Mutating an antibody against a Neisseria DNA-binding protein

The target is a DNA-binding protein from Neisseria, possibly just one domain of it: MRRQAIDFKPLPYPQTPETAAAWFRKHGVCKAHWARYFGFERTVVEHLLRGKLKGNYGQSHEAAVKLGLKESV

The starting antibody Fv, with chains H: and L: each numbered sequentially (unprefixed residues are the target's), is: VH: QVQLQQPGAELVKPGTSMKLSCKASGYTFTDYDMHWVKQRPGQGLEWIGMIIPKIDYTKYNENFKSKATLTVDKSSSTAYMQFSSLTSEDSAVYYCVRPNDDDEESSEALAYWGQGTTLTVSS VL: DIVLTQSPASLAVSLGQRATISCRASESLLDDGVDFLHWYQQKPGQPPKLLIFRGTDLQSGIPVRFSGSGSRTDFTLTINPVEADDVATYYCHQTMQDPDTFGSGTKLEIK

Co-folded model of the target and the binder:
């Protein structure tokens, strides 16, 4: 199967942590590189994807929006 | 080479406050989280919490949330753990620990350990 | 909290034989194809030393006679062949859910 080249783009809303994590796997996108591209700490992104962080404030909220876990207003 | 330097021992009286230090070298301090782990004599390991130095974000094991405060001083590449009101139950070895170097699949496995500080709380 | 149950609590193994240490998790540690289970060796007076991460991945500098297997809730550390330098306590550790938790340890001795 040919690996799809994925541009570094936000995930579409809505996502759950589970569907967002699957998105990275489906598109062959490295979470750490995606995080770096958008200026996020990799731990913040990975904790959001594993449900260890709610994404209510600061960088965690910005990352949650880009991951499609929260709606952009 | 990654090194985490901790004082070897601290002897304190009950009811005091104390700040344990962990001086990091051999890597860019703000690129990695710092974790803290407790080990009582003859017992297993307990995770205390972690801090992301660049954004000053912390998480705590609920059992330690009222006991310990994690901070960093980025200018000196030093992590700290501050105790509130020590008791004899706080006597243990305390480790600072940095996660593994993994680029693609972060596991948060704890690869780089300080030598530990043996804290003794004694009347 | 995820409970990690190690067995046995201690074992004695002859030099050159196989040691097998079990870690069972109260919940699956598998997420997105990765098992968040890690193994450490600790000798008296020393900090723990990372041996295996993500269930099966050998840490740099660790001899190949250490191997990890299993997935989800059932994990095994295998030491084969056992050498005198392997006398230590072994811990499993999960990073799947907050808080991180450790197994209670398995003490390996040479008989």
């Amino acid at each position: 199967m040919r690996r799809q080249a994925i541009d570094f783009k936000p995930l579409p809303y809505p996502q759950t942590p589970e569907t967002a994590a699957a998105w990275f796997r489906k598109h062959g996108v490295c979470k750490a590189h995606w995080a770096r591209y958008f200026g996020f700490e990799r731990t913040v992104v990975e904790h959001l994807l594993r449900g260890k962080l709610k994404g209510n404030y600061g960088q965690s909220h910005e990352a949650a929006v880009k991951l499609g876990l929260k709606e952009s207003v | 080479q990654v090194q985490l330097q901790q004082p070897g021992a601290e002897l304190v009286k009950p009811g005091t406050s104390m700040k344990l230090s962990c001086k990091a070298s051999g890597y860019t301090f703000t690129d990695y989280d710092m974790h803290w782990v407790k080990q009582r004599p003859g017992q297993g390991l307990e995770w205390i919490g972690m801090i992301i130095p660049k954004i000053d974000y912390t998480k705590y094991n609920e059992n330690f949330k009222s006991k310990a405060t994690l901070t960093v001083d980025k200018s000196s590449s030093t992590a700290y753990m501050q105790f509130s009101s020590l008791t004899s139950e706080d006597s243990a070895v305390y480790y600072c620990v940095r996660p593994n170097d993994d680029d693609e699949e972060s596991s948060e496995a704890l690869a780089y350990w300080g030598q530990g500080t043996t804290l003794t709380v004694s009347s | 909290d995820i409970v990690l149950t190690q067995s046995p609590a201690s074992l004695a193994v002859s030099l050159g034989q196989r040691a097998t240490i079990s870690c069972r998790a109260s919940e699956s540690l598998l997420d997105d194809g990765v098992d968040f289970l890690h193994w450490y060796q600790q000798k008296p007076g020393q900090p723990p030393k990372l041996l295996i991460f993500r269930g099966t991945d050998l840490q740099s500098g660790i001899p190949v006679r250490f191997s990890g297997s299993g997935s989800r809730t059932d994990f095994t550390l295998t030491i084969n062949p056992v050498e005198a330098d392997d006398v230590a306590t072994y811990y499993c550790h999960q990073t799947m859910q907050d808080p991180d938790t450790f197994g209670s340890g398995t003490k390996l001795e040479i008989k």

Every structure and effect described here comes from computer prediction, not from measurement.

With L:F36Y, is binding to the target tightened or loosened? Tightened, by the look of the prediction. This ring in the first light-chain loop rests against Arg50 both before and after. Tyrosine keeps an aromatic face for the arginine and adds a hydroxyl, though no new contact explains the gain. The variant becomes the baseline.

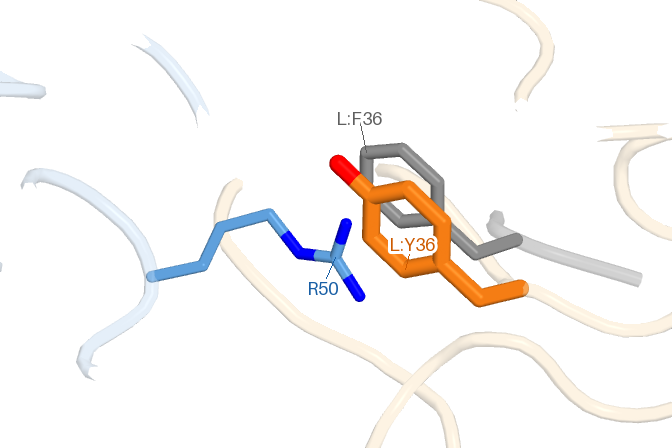
L:F36Y beside Arg50, with the old side chain gray, the new one orange and target residues blue. Dashes in these pictures mark polar contacts in a single prediction; the description keeps to bonds found in a majority of the models.

Say H:D102Q + L:D32M + L:T95E + L:D98Q makes a better binder than the baseline: agree or disagree? Disagree; it is predicted to bind far worse, with no reliable placement on the target. In the baseline, H:Asp102 forms a salt bridge with Arg42, L:Asp32 with Arg25 and Lys31, and L:Asp98 with Lys52, while the L:Thr95 backbone hydrogen-bonds to Arg50 and Lys52. Neutralizing those aspartates probably costs too much on such a positive surface.

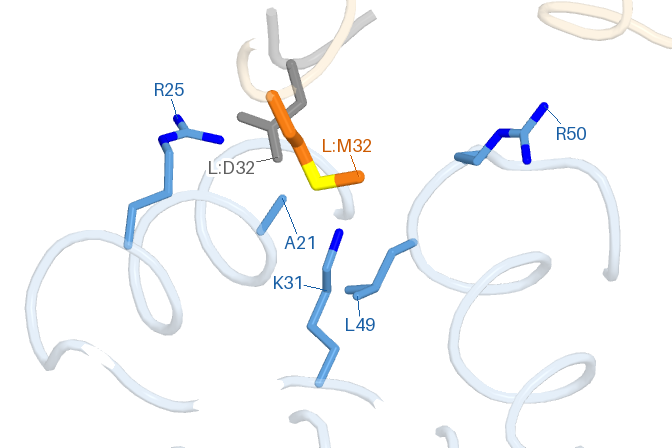
L:D32M with Arg25, Lys31 and Arg50.

If we make L:M96F, do we lose affinity? Yes, predicted affinity falls. In the third light-chain loop, the L:Met96 backbone hydrogen-bonds to Arg50, whereas phenylalanine only grazes Arg50 and Lys52. A side chain can affect a backbone bond indirectly, and the ring may shift this loop.

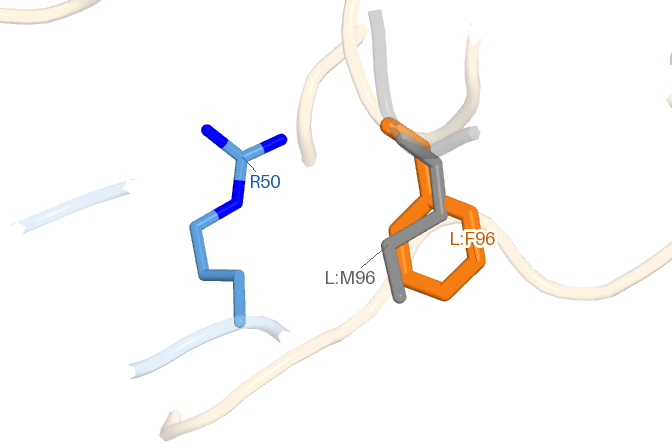
L:M96F next to Arg50.

Would H:K59H + H:S106G + L:D98R tighten or loosen the grip on the target? Loosen it greatly, in the model, which finds no convincing complex. H:Lys59 normally hydrogen-bonds to His47 and the Lys52 backbone and leans on Leu53, and H:Ser106 hydrogen-bonds to Glu46. Glycine lacks that hydroxyl, and arginine at L:98 would face Lys52 with a like charge.

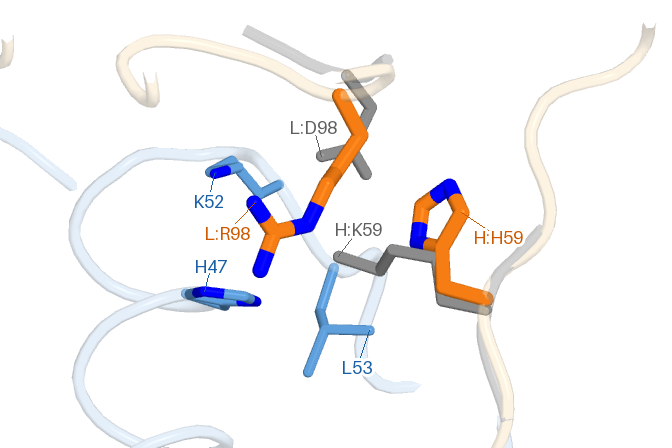
H:K59H and L:D98R laid onto the earlier pose, near His47, Lys52 and Leu53.

With H:I55Y + H:K59V + H:D102Y, is binding tightened or loosened? Much loosened, it appears, and the predicted docking becomes uncertain. Tyrosine could crowd the spot where H:Ile55 meets Glu41 and Gln59, valine cannot make the side-chain hydrogen bonds of H:Lys59, and H:102 loses the charge it offered Arg42. Any of these might be responsible.

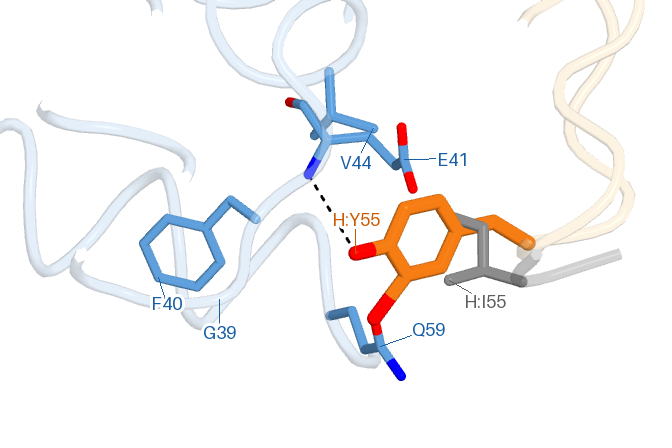
H:I55Y with Glu41, Val44 and Gln59.

Say H:D103E + L:D31E + L:D98W beats the baseline: agree or disagree? Disagree; computed binding is far worse, with no trustworthy pose. H:Asp103 has a backbone-mediated hydrogen bond with Arg42, and L:Asp31 just brushes Arg50. Both stay acidic, so the harshest change chemically is the bulky tryptophan replacing the salt bridge to Lys52, though this step doesn't isolate it.

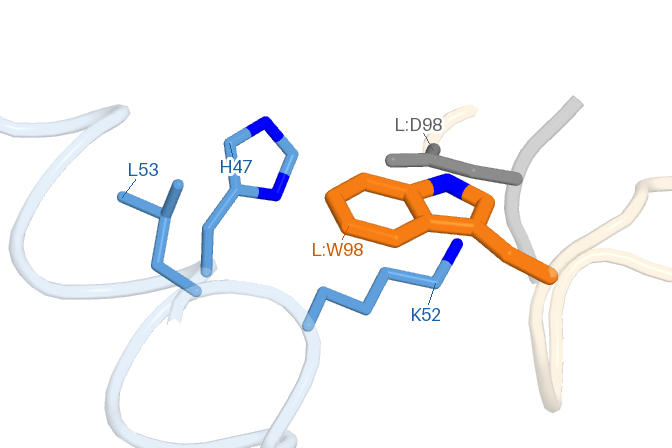
L:D98W among His47, Lys52 and Leu53.

If we make H:K54R + H:K59Q + H:N100Y + L:D100H, do we lose affinity? No, we are predicted to gain it. H:Arg54 preserves the packing and salt bridge with Glu41. H:Gln59 still hydrogen-bonds to His47 but gives up Lys52 and Leu53. H:100 has no lasting target contact either way, and L:His100 now skims Lys52.

Nearby, H:Asp102 gains a backbone hydrogen bond with Arg42, L:Asp98 packs against Lys52, and H:Glu104 leaves Cys30. No single mutation can take the credit, and all four enter the baseline.

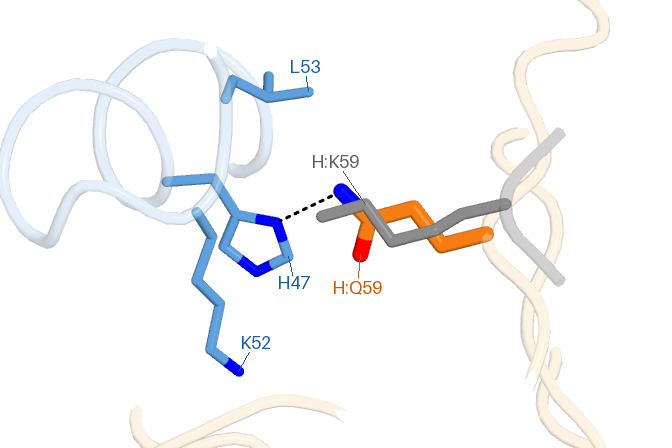
H:K59Q with His47, Lys52 and Leu53.

Would H:I52F + H:R54K + H:D102L + L:D98H tighten or loosen the grip? Loosen it sharply, says the prediction, leaving no dependable binding mode. Lysine at H:54 has already paired with Glu41, so suspicion falls elsewhere. Phenylalanine may be too large where H:Ile52 fits against Glu41 and Thr43, and the acids beside Arg42 and Lys52 both disappear.

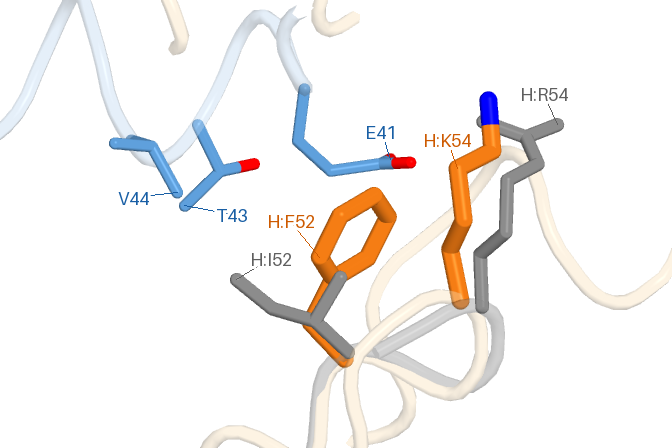
H:I52F and H:R54K laid onto the earlier pose, by Glu41, Thr43 and Val44.

With H:I55R + H:D102S + H:D103I, is binding tightened or loosened? Greatly loosened, to judge by a model that cannot settle on a pose. Arginine might seem a good partner for Glu41, which H:Ile55 touches. But both aspartates in the third heavy-chain loop make backbone hydrogen bonds with Arg42, and replacing them may alter the loop's shape as well as its charge.

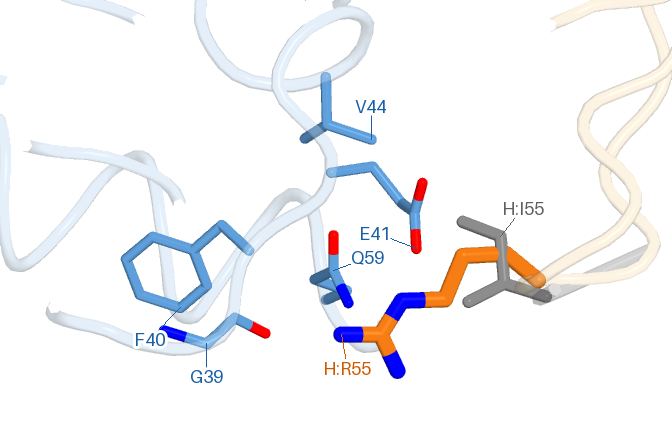
H:I55R laid onto the earlier pose, near Glu41 and Gln59.

Say H:E104G + H:E108V + L:D32E + L:Y36F improves on the baseline: agree or disagree? Disagree; expected binding is far weaker, and the placement is unclear. H:Glu104 has no steady partner, but H:Glu108 hydrogen-bonds to His47 and bridges to Arg50 and Lys52, none of which valine's side chain can do. The step also lengthens the acid facing Arg25 and Lys31 and undoes the favorable tyrosine on Arg50.

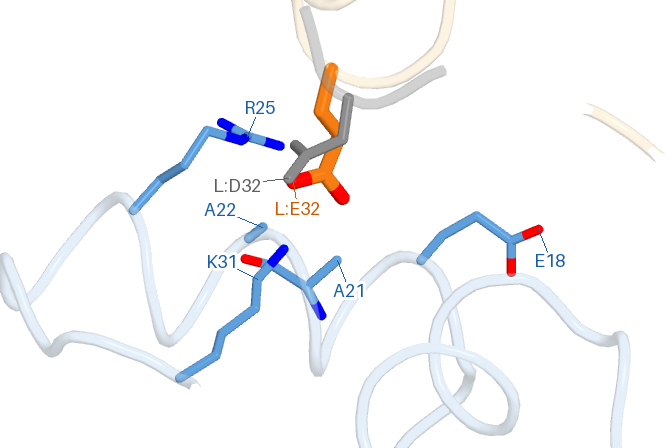
L:D32E laid onto the earlier pose, with Arg25 and Lys31.

If we make H:S106P + H:S107N + L:M96I + L:H100E, do we lose affinity? Yes, modelled affinity drops. H:106 still only brushes Arg42 and Glu46, and H:107 stays clear of the target. The losses gather around Arg50 and Lys52: L:96 gives up its backbone bond to Arg50, L:100 no longer reaches Lys52, and the untouched H:Glu108 loses its salt bridge to that lysine.

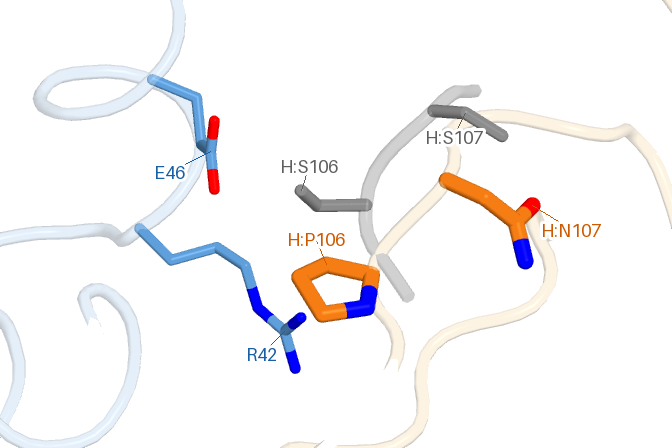
H:S106P and H:S107N near Arg42 and Glu46.

Would H:I52H + H:R54K + H:D103Y + L:Y36Q tighten or loosen the grip? Loosen it considerably, as computed. H:His52 gains a hydrogen bond to Glu41 but leaves Thr43, H:Lys54 keeps its salt bridge, and H:Tyr103 trades Arg42 for His33. H:Tyr57 picks up Thr43 and His47. Meanwhile L:Gln36 hardly meets Arg50, and L:Thr95 loses its backbone bond there. The new contacts apparently cannot make up for the weakened hold on the arginines.

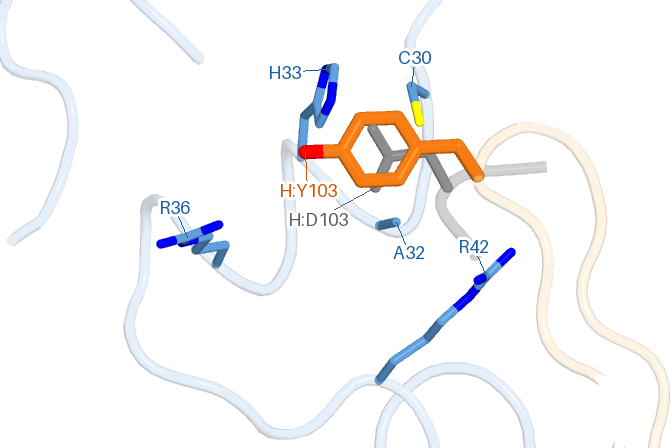
H:D103Y with His33, Arg36 and Arg42.

With H:T30K + H:E104D + L:D98W, is binding tightened or loosened? Loosened, going by the prediction. H:30 loses a faint touch on Glu41, and H:Asp104 gains a backbone bond with Arg42. L:Trp98 swaps the Lys52 salt bridge for packing on Thr43, His47 and Leu53, while L:Glu27 takes over the lysine.

H:Asp33 and H:Ile52 stop packing on Thr43, H:Tyr57 moves from Leu53 to Val44, and H:Ile55 reaches Gln59. The tryptophan may be displacing contacts that were already useful.

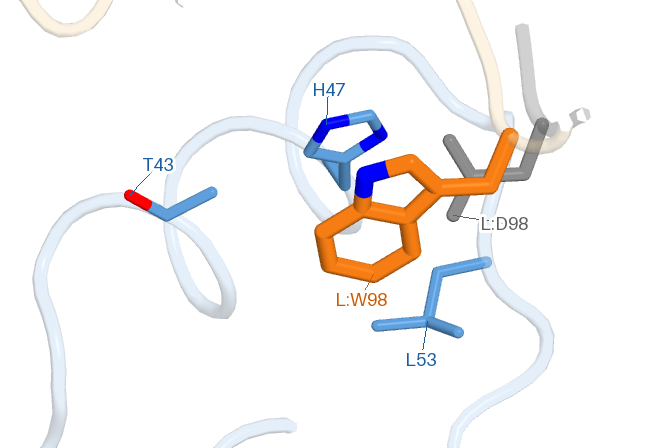
L:D98W with Thr43, His47 and Leu53, the old binder laid onto the new pose.

Say H:D103E + L:D31E + L:M96Q + L:D98E outdoes the baseline: agree or disagree? Disagree; predicted binding is far worse, although no charge changes. L:Glu31 gains a salt bridge to Arg50, L:Gln96 makes backbone bonds to Arg50 and Lys52, and H:Glu103 shifts from Arg42 to His33. But L:98 and H:Glu108 both lose their salt bridges to Lys52, and L:Asp32 loses its bridge to Lys31 and its packing on Arg25. An acid's length seems to matter along with its charge.

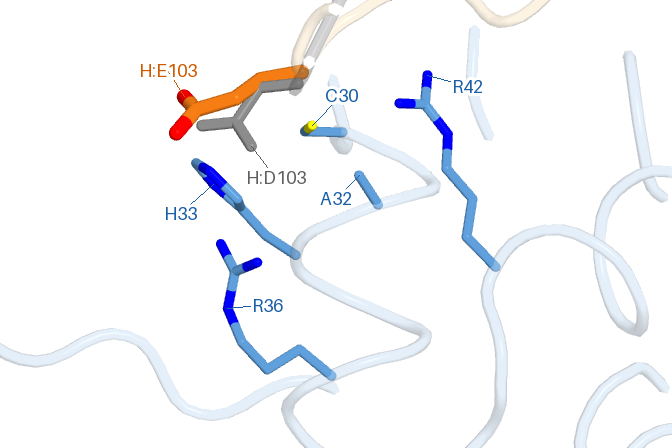
H:D103E with His33, Arg36 and Arg42.

If we make H:D33N + H:Y57H + L:D32R + L:D98Y, do we lose affinity? Yes, predicted affinity falls steeply, and no credible complex emerges. H:Asp33 hydrogen-bonds to Thr43 and H:Tyr57 covers Leu53, roles their replacements might partly fill. Arginine at L:32, however, would bring positive charge up to Arg25 and Lys31, and tyrosine at L:98 cannot form a salt bridge with Lys52.

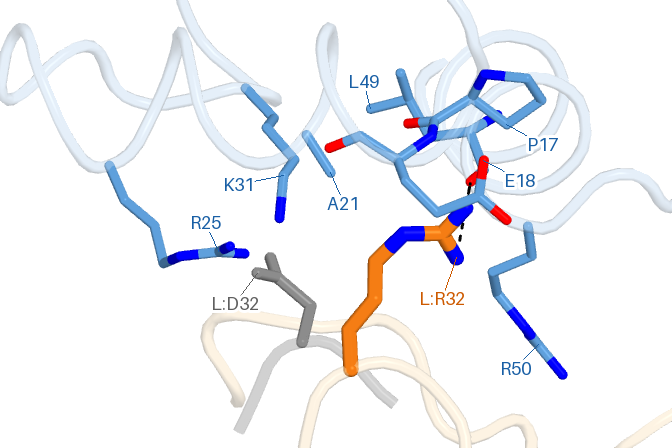
L:D32R with Arg25, Lys31 and Arg50.

Would H:D103E alone tighten or loosen the grip? Neither, likely: the prediction is about level, and the baseline stays. The backbone bond with Arg42 gives way to glancing contact with Cys30 and Arg42. That bond seems dispensable, so the earlier losses involving this mutation probably arose from its companions or from the combination.

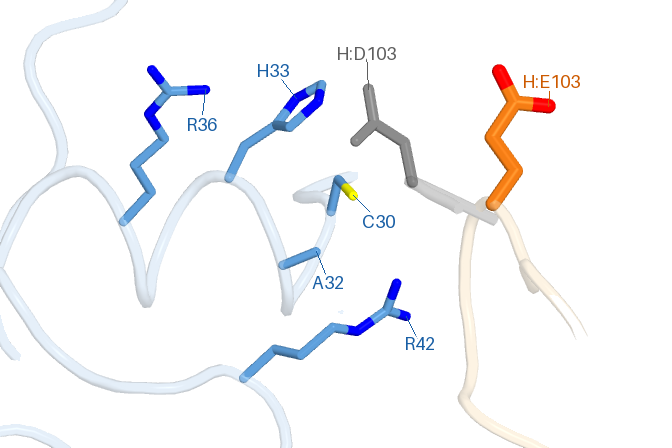
H:D103E with Cys30, His33 and Arg42.

With H:Y32H + H:Q59K + L:M96F, is binding tightened or loosened? Tightened, by the look of the model, and all three are kept. H:32 has no steady target contact before or after. The restored H:Lys59 keeps the hydrogen bond to His47 and again reaches Leu53 and the Lys52 backbone. L:Phe96 once more forfeits the backbone bond to Arg50, and L:Asp32 loses its Lys31 bridge and Arg25 packing.

The lysine is a plausible source of the gain, but it isn't isolated. L:M96F hurt alone in an earlier baseline, so it may be a passenger here or depend on its surroundings.

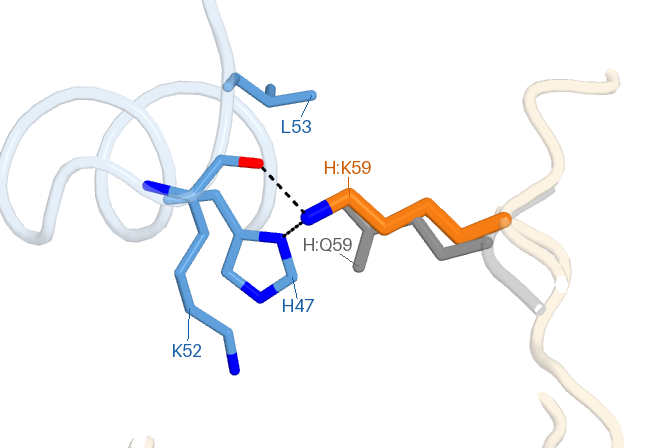
H:Q59K with His47, Lys52 and Leu53.

This design is the best overall, and is predicted to bind far better than the start, with a confidently modelled interface. It carries H:Y32H + H:K54R + H:N100Y + L:F36Y + L:M96F + L:D100H.

Its sequence is: VH: QVQLQQPGAELVKPGTSMKLSCKASGYTFTDHDMHWVKQRPGQGLEWIGMIIPRIDYTKYNENFKSKATLTVDKSSSTAYMQFSSLTSEDSAVYYCVRPYDDDEESSEALAYWGQGTTLTVSS VL: DIVLTQSPASLAVSLGQRATISCRASESLLDDGVDYLHWYQQKPGQPPKLLIFRGTDLQSGIPVRFSGSGSRTDFTLTINPVEADDVATYYCHQTFQDPHTFGSGTKLEIK

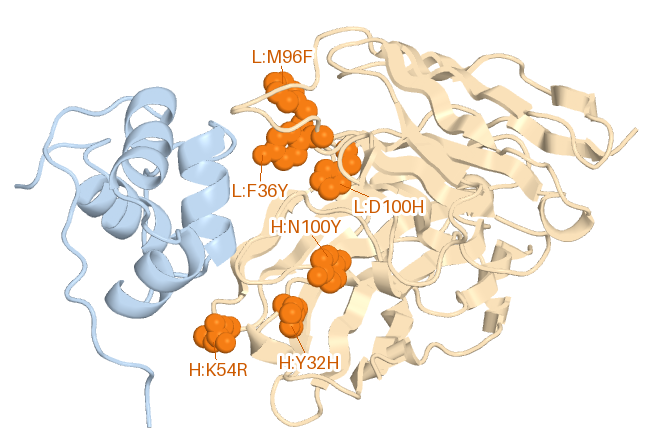
The whole final complex, with the target pale blue, the binder pale orange and side chains that differ from the start as orange spheres.

What the predictions favor against this target is well-placed acids facing its positive residues: L:Asp32 at Arg25, H:Glu108 at His47, Arg50 and Lys52, L:Asp98 at Lys52, and H:Asp102 and H:Asp103 at Arg42. In the final model H:Asp103 also reaches Cys30, His33 and Arg36, though glutamate was tolerated there. Arg50 favors an aromatic ring at L:36, preferably tyrosine, with the L:Thr95 backbone bonded to it and to Lys52.

Elsewhere, the models favor a positive side chain at H:54 for Glu41, with isoleucines at H:52 and H:55 packed alongside. They keep hydrogen bonds from H:Asp33 to Thr43 and H:Ser106 to Glu46, tyrosine at H:57 over Leu53, and a long hydrogen-bond donor at H:59 for His47.

They argue against neutralizing or reversing the interface acids, or trading established salt bridges for bulk. Every variant that changed H:Asp102, L:Asp32 or L:Asp98 was predicted to bind worse, even with glutamate at the light-chain sites, although each carried other mutations too.